The target was nitrilotriacetate monooxygenase component B.

Target sequence: MDTIDTLALQAINAENPREIRNLLGQFATGVTVITTRGKDGRKIGMTANSFSSLSLDPPLILWSLSKTAPSLPDFVEAKYFAIHMLAQEHHQLSGHFARGAEDKFAGIAHQQCNAGVPILSDALATLVCRNVNQYEGGDHLIFIGQIEQYQQRQGEPLVFHAGKYRIAAEHPELAH

Starting minibinder: GYYSLDDPEGELDKEIDKMTPEERKRYRAFLKKSSALFDRLFRGEDTDKVIEEIRELNRKFRQ

Modelled complex:
């Protein structure tokens, strides 16, 4: 009798980062734009899908940033940053902040909080966070933020899955 | 499509995916130097100077 192995586990190939990215992309995420202000007064913003909740008491979140990112030292030094959860209509805003540019905020509606952090208009939710700790995680740095202020509105989230922008929908079997 | 959107320039992710063995060795050397600087930073050693070293290391790696 031929025995068929029903497990299809494969060893990870650490030398193939594209394979790793494609694998990790199976996990759907929301999309954020994270902002701060550098010591030189420059406004800094970047798209990230690594945002996660962490703690309710105290109210903590985390996100991570590549050690090669030009803004990495600015975020390390920053006392505050803001997390903007993007709504489903913000796919172009997401792409805009994911790319390099001299002034990403040119033509982008924004204000600032009391600490001077840029606050983008019309995000689904905005979290103003104190930058409380960092940890290394391989080729990334993990940032821990403590939520101090927030705003939010009604709307539906922008989703990222398998390298594509998606939207959320209620599961058809659970819709009433 | 890629998992990560946290590379604000996008160009390094494409280059990482296509690195030769020699370029990957350079990248891993950068990561070791970066980690050593972050170890010093997290111990509270000369924070402003270490941050400037991190900024320069990152700049030098990208060019």
């Amino acid at each position: 009798m031929d025995t068929i192995d029903t497990l299809a586990l494969q060893a990870i190939n650490a030398e193939n980062p594209r394979e790793i990215r494609n694998l990790l992309g199976q996990f759907a995420t929301g999309v954020t734009v994270i902002t701060t202000r550098g010591k030189d007064g420059r406004k800094i913003g970047m798209t990230a899908n690594s945002f996660s909740s962490l703690s309710l008491d105290p109210p903590l979140i985390l996100w991570s940033l590549s050690k090669t990112a030009p803004s990495l030292p600015d975020f390390v030094e920053a006392k505050y940053f803001a997390i903007h959860m993007l709504a489903q209509e913000h796919h172009q805003l997401s792409g805009h902040f994911a790319r390099g540019a001299e002034d990403k905020f040119a033509g982008i509606a924004h204000q600032q909080c009391n600490a001077g952090v840029p606050i983008l208009s019309d995000a689904l939710a905005t979290l103003v966070c104190r930058n409380v700790n960092q940890y290394e995680g391989g080729d990334h740095l993990i940032f821990i933020g403590q939520i101090e202020q927030y705003q939010q509105r009604q709307g539906e989230p922008l989703v990222f899955h398998a390298g594509k922008y998606r939207i959320a929908a209620e599961h058809p079997e659970l819709a009433h | 499509g890629y998992y990560s959107l946290d590379d604000p320039e996008g160009e390094l992710d494409k280059e990482i995916d296509k690195m030769t063995p020699e370029e990957r060795k350079r990248y891993r050397a950068f990561l070791k130097k970066s980690s050593a600087l972050f170890d010093r930073l997290f111990r509270g050693e000369d924070t402003d100077k270490v941050i400037e070293e991190i900024r320069e290391l990152n700049r030098k790696f990208r060019q």

All structures and binding outcomes described here were predicted by computer rather than measured.

The first design changed the binder by D6N/P8D/D13Y/L31N and scored below its parent, the starting sequence. In the binder's opening loop, N6 lost the hydrogen bond that D6 had made to target H140, and D8 left target A69. In helix 1, Y13 still lay against target R21 but could not form a salt bridge, while in helix 2, N31 gave up contact with target K67. Any of these losses could have contributed.

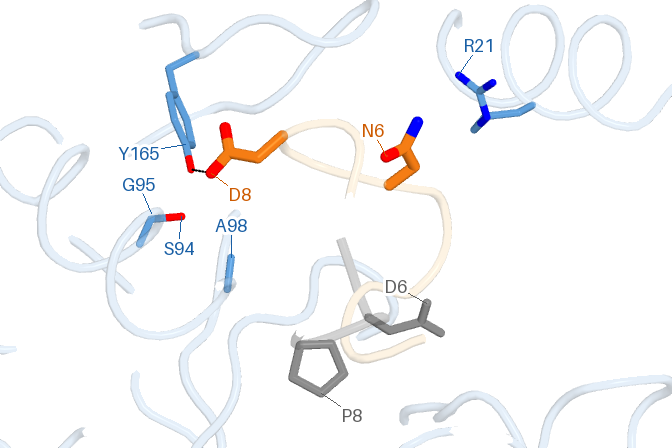
D6N and P8D with target R21, A98 and Y165, showing old side chains in gray, new ones in orange and target residues in blue. The close-ups each come from a single predicted structure, whose polar contacts are dashed; the description keeps to bonds found in a majority of the models.

S35H/I51R/R55Y was predicted to diminish binding. H35 preserved the hydrogen bond to target E136, and R51 stayed against target E77. In helix 3, however, Y55 replaced salt bridges to target D74 and E77 with a hydrogen bond to D74, probably a poorer match for this acidic patch. Salt bridges to target E15 and K39 were also lost elsewhere.

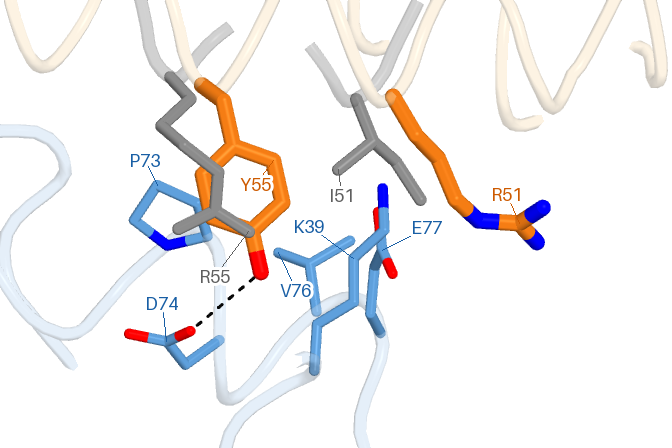
R55Y and I51R with target P73, D74 and E77.

With Y3V/L5N/F38L/I51D, the modelled interface deteriorated. The small V3 no longer reached target R21, L24 and G25, and L38 exchanged target L72, V76 and E136 for K67. D51 put a negative charge beside target E77, a plausible source of repulsion, although its effect was not isolated.

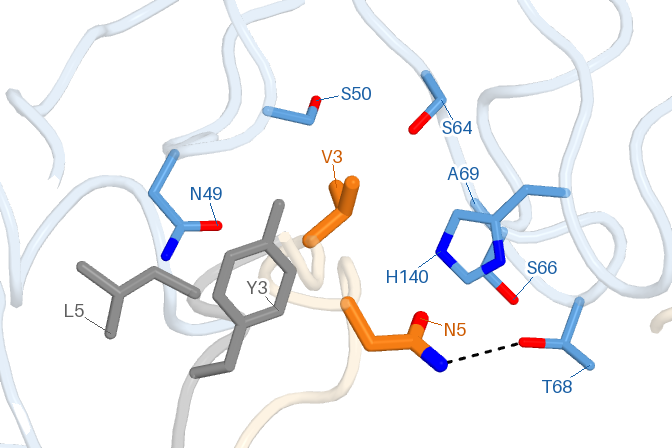
Y3V and L5N with target N49, S66 and H140.

Y2W/E9N/D17Q/R55V scored far below the parent, and the binder could not be placed reliably on the target. In the parent, D17 had paired with target R21, and R55 with target D74 and E77. Neutralizing both may have removed anchors from separate helices at once.

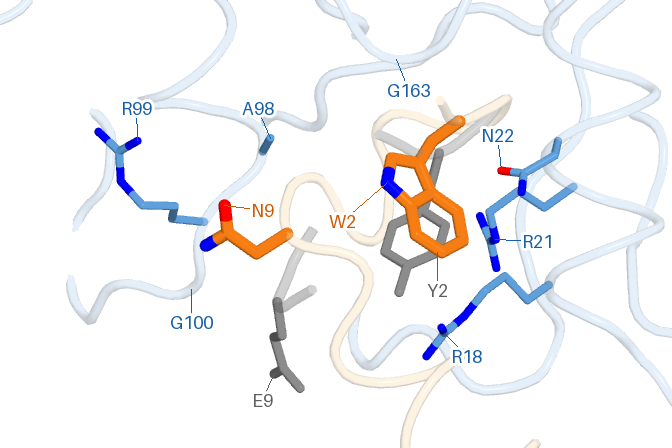
Y2W and E9N with target R18, R21 and A98.

L5F/E9Y/R62N left predicted binding about the same. The binder shifted, and F5 settled against target V31, T47, N49 and F160, a surface that leucine had only skimmed. Y9 moved from target P70 to H91 and Q92, while N62 traded target P70 for a hydrogen bond to the T68 backbone. The new contacts brought no net gain, and the parent was retained.

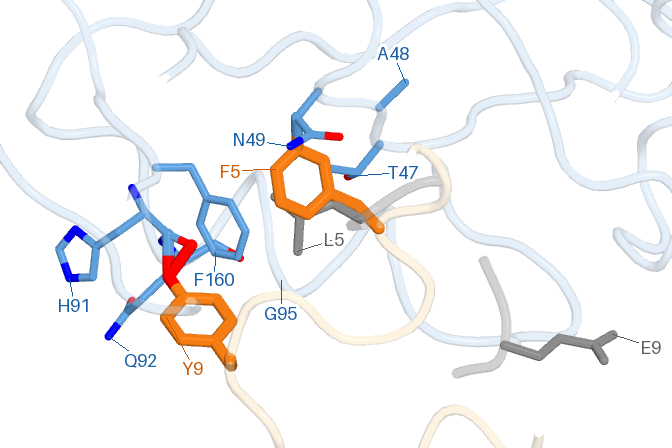
L5F and E9Y with target T47, H91, Q92 and F160.

Y3F/L5K/F42W/F61Y scored level with the parent. As the binder repositioned, F3 left the region around target R21 for T47, N49 and F160, and K5 found no lasting partner. The larger W42 spread from target Q134 onto Y135, E136 and L141, but binder F38 lost its contact with E136. Gains and losses may have cancelled.

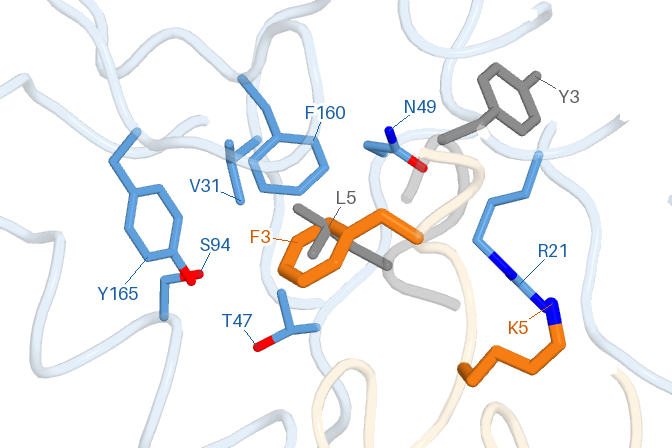
Y3F and L5K with target R21, T47, N49 and F160.

Y3F/D17S/F30W/R62F was predicted to diminish binding sharply, and no dependable arrangement of the complex emerged. Y3F had been tolerated in the previous design, so suspicion fell on the others. Serine removed the charge that paired with target R21, tryptophan may have crowded target K67 and T68, and phenylalanine replaced a flexible side chain beside target P70.

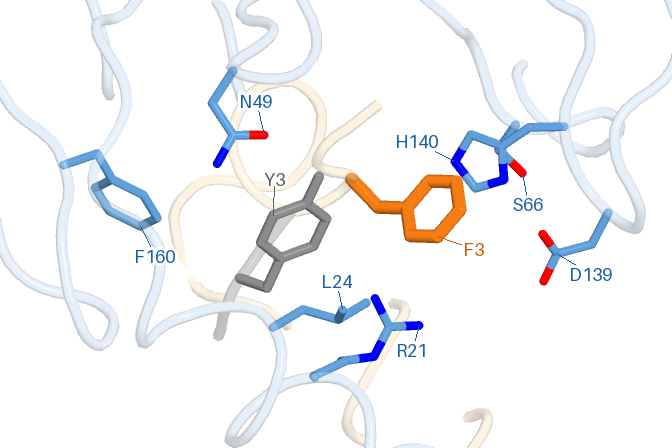
Y3F, laid onto the parent's pose, with target R21, L24 and N49.

After P8L/E9Q/S35D, the modelled interface deteriorated greatly. The binder shifted, with L8 moving from target A69 to F160 and Q9 losing target P70. D35 gained a salt bridge to target K67, but set a negative charge next to target E136, with which serine had formed a hydrogen bond. That repulsion may have outweighed the new pairing.

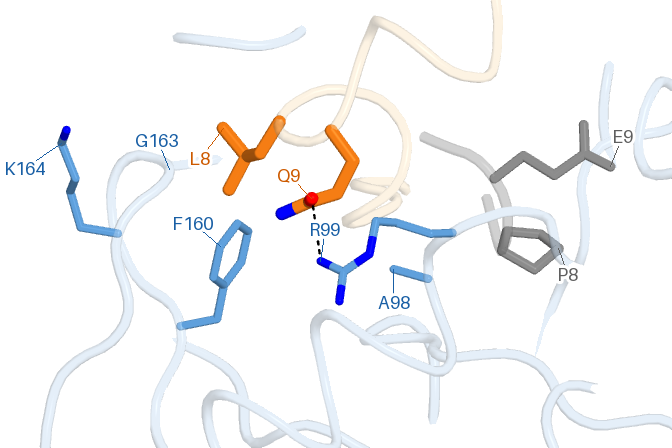
P8L and E9Q with target A98, R99 and F160.

D13Y/S35W/F38Y/I51N scored far below the parent. Its position was too uncertain for new contacts to be read. The changes removed a charged partner of target R21, added bulk beside target E136 and brought a hydroxyl to the nonpolar patch of target L72, V76 and L141, each a possible cost.

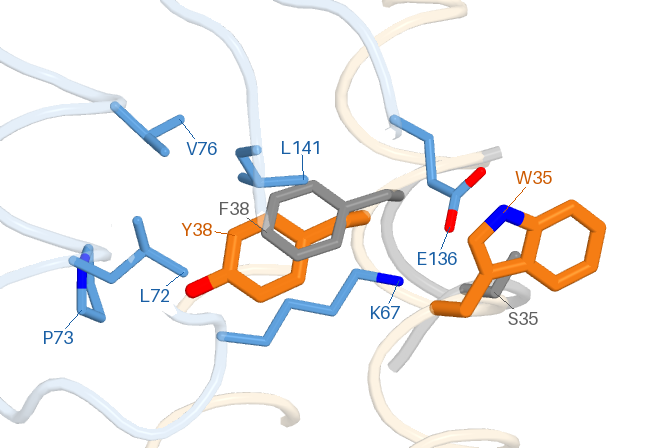
F38Y and S35W with target K67, L72, V76, E136 and L141.

D6Q/D13E/F42Y made little difference to predicted binding. Q6 lost the hydrogen bond to target H140, and E13, although still acidic, only brushed target R21. Y42 stayed against target Q134. Neither the hydrogen bond from binder position 6 nor the salt bridge from position 13 therefore appeared essential.

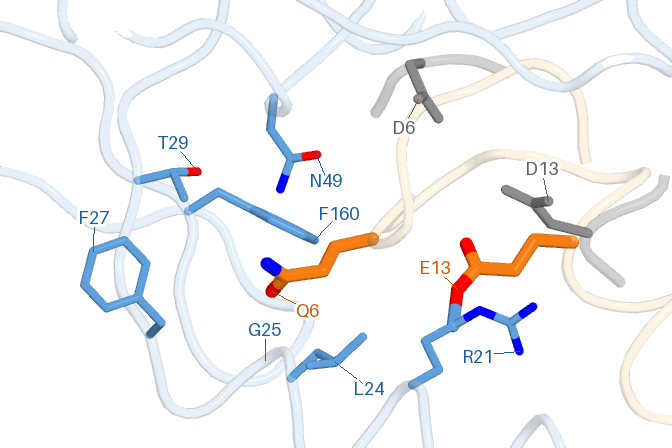
D6Q and D13E with target R21, G25 and N49.

With Y3E/D7F/I16M, the modelled interface was neither better nor worse. In a shifted arrangement, F7 lay across target V31, T47, A48, N49, F160 and Y165. Meanwhile E3 lost the tyrosine's contacts and M16 drew back from target P17, perhaps offsetting what the new ring supplied.

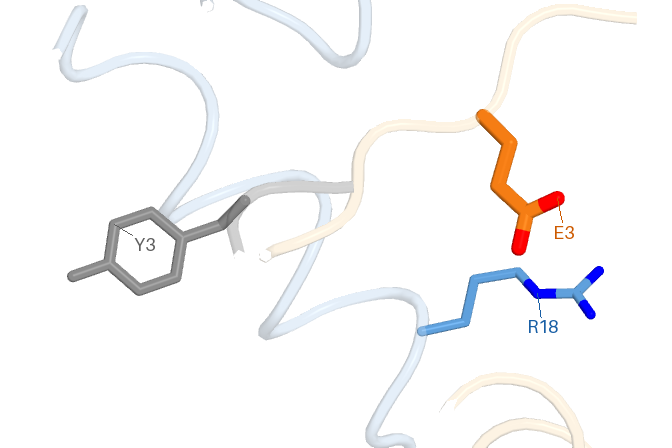
Y3E with target R18.

S4H/D39T scored about the same as the parent, which was still the starting sequence. T39 removed a negative charge near target E136, and H4, like serine, made only glancing contacts. Binder L5 gained target N49, but binder Y3 lost target R21, L24 and G25, which may have masked any relief of repulsion.

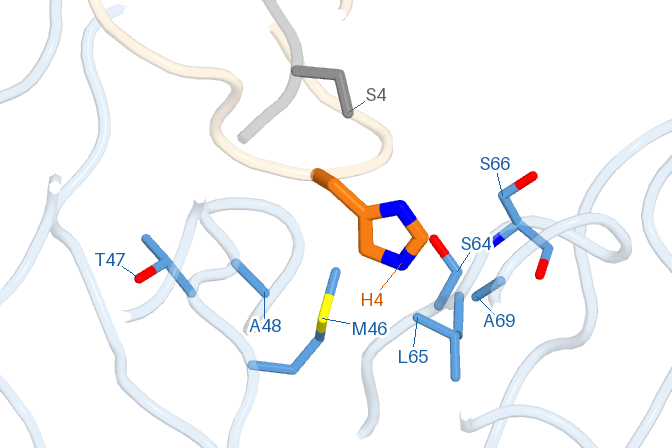
S4H with target M46, A48 and S66.

L5M/F38L was predicted to boost binding and became the parent. M5 had no stable partner. L38 kept target E136 and L141 while exchanging L72 and V76 for K67, and binder I51 and I54 both gained contact with target P73. The smaller side chain may have let helix 3 settle closer. F38L had also appeared in a lower-scoring design, where its companions, including I51D, could have hidden a benefit.

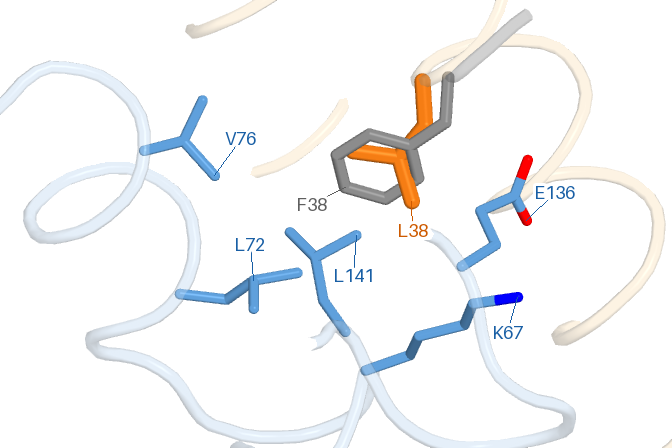
F38L with target K67, L72, V76, E136 and L141.

E9D/K14E/F42R/T47R scored on a par with this new parent and was not kept. R42 lost the phenylalanine's contacts with target Q134 and L141, whereas R47 gained a hydrogen bond to the backbone of target V76, possibly an even trade. D9 only grazed target A98 and R99, and binder position 14 remained unengaged.

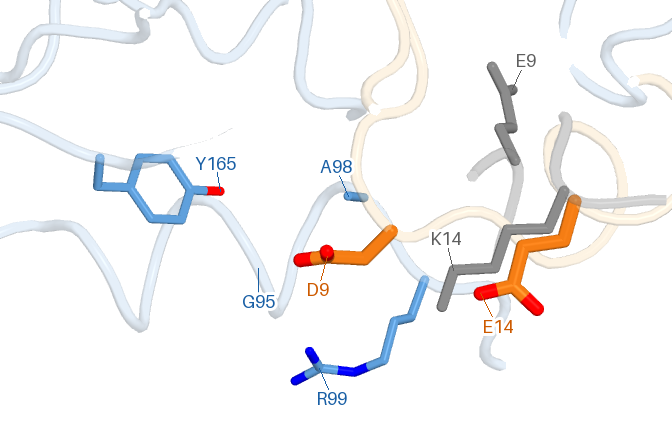
E9D and K14E with target A98, R99 and Y165.

Under L12N/S35A, the modelled interface deteriorated. The polar N12 gave up the leucine's contact with target T68, and A35 lacked the hydroxyl that had bonded to target E136. Binder I51 and I54 also came away from target P73. New loop contacts with target S66 and F160 apparently did not compensate.

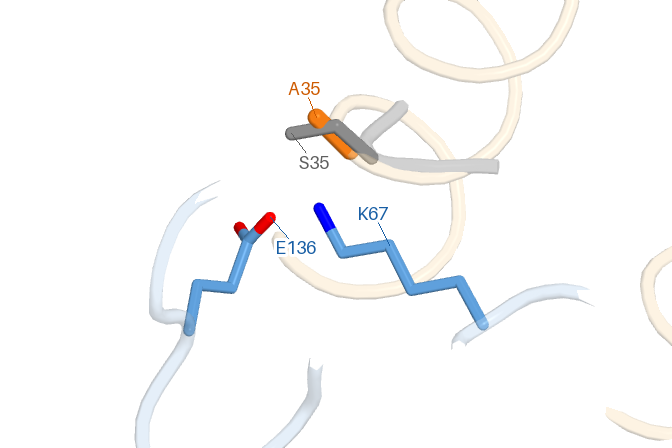
S35A with target K67 and E136.

M5L/P8E/K18N/L41Y scored above the parent and replaced it. The restored L5 rested against target T47, and E8 contacted target P70 where proline had touched A98. N18 removed a positive charge beside target R18, which probably eased repulsion. Y41 kept the contact with target V76, and binder S34 gained one with target K67. No single change could be credited.

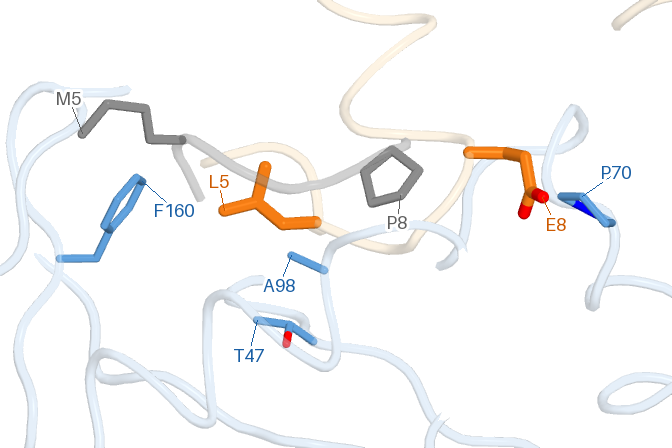
M5L and P8E with target T47, P70, A98 and F160.

With E9D/L12M/D13Q, the modelled interface improved, and the changes were kept. D9 formed a backbone-to-backbone hydrogen bond with target A98, where E9 had lacked a steady partner. M12 loosened against target T68, and Q13 touched target R21 without the former salt bridge. Elsewhere, binder D6 settled against target H140 and binder R62 bonded to the backbone of target T68. A better-seated loop may have helped, but E9D had earlier been part of a neutral design, so the contacts did not fully explain the gain.

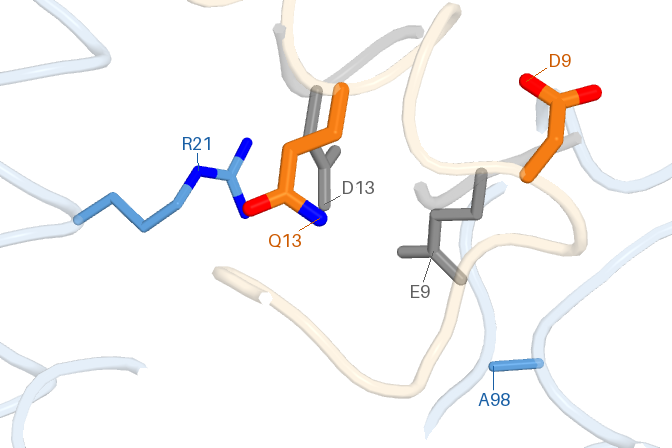
E9D and D13Q with target R21 and A98.

This design was the best overall, scoring far above the start with a confidently predicted interface. Its net changes were P8E/E9D/L12M/D13Q/K18N/F38L/L41Y.

Final sequence: GYYSLDDEDGEMQKEIDNMTPEERKRYRAFLKKSSALLDRYFRGEDTDKVIEEIRELNRKFRQ

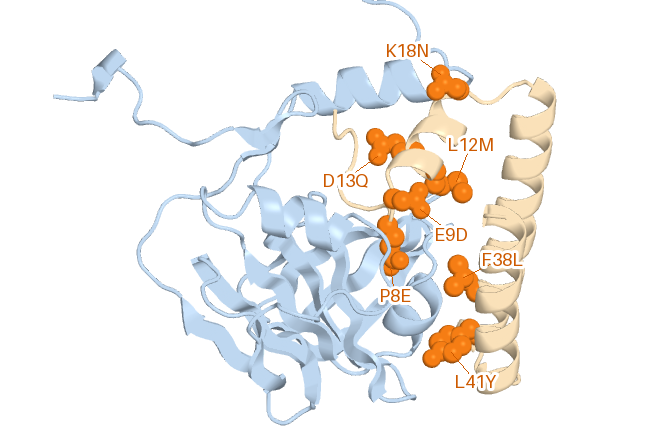
The final complex, with the target pale blue, the binder pale orange and side chains that differ from the start as orange spheres.

The predictions favored a binder that matched the target's charges patch by patch. Binder D17 paired with target R21, the neutral N18 bonded to target R18, R24 and R28 met target E15, D48 met target K39, and R55 met target D74. Every design that replaced binder D17 or R55 scored lower, although always alongside other changes. The same held for binder S35, whose small hydroxyl side chain appeared to suit target E136.

Nonpolar contact came from binder F30, L31 and F61 around target K67 and T68, L38 and F42 on target L141, Y41 on target V76, and I51 and I54 on target P73. Binder N58 and R62 added hydrogen bonds to the target's backbone. In the binder's loop, the favored arrangement placed L5 against target V31 and F160, with backbone hydrogen bonds from L5, E8 and D9 to target A48 and A98 through G100; extra aromatic rings there gave no net gain. The predictions argued against new acidic residues at binder positions 35 and 51, facing target E136 and E77, and against a positive charge at position 18, facing target R18.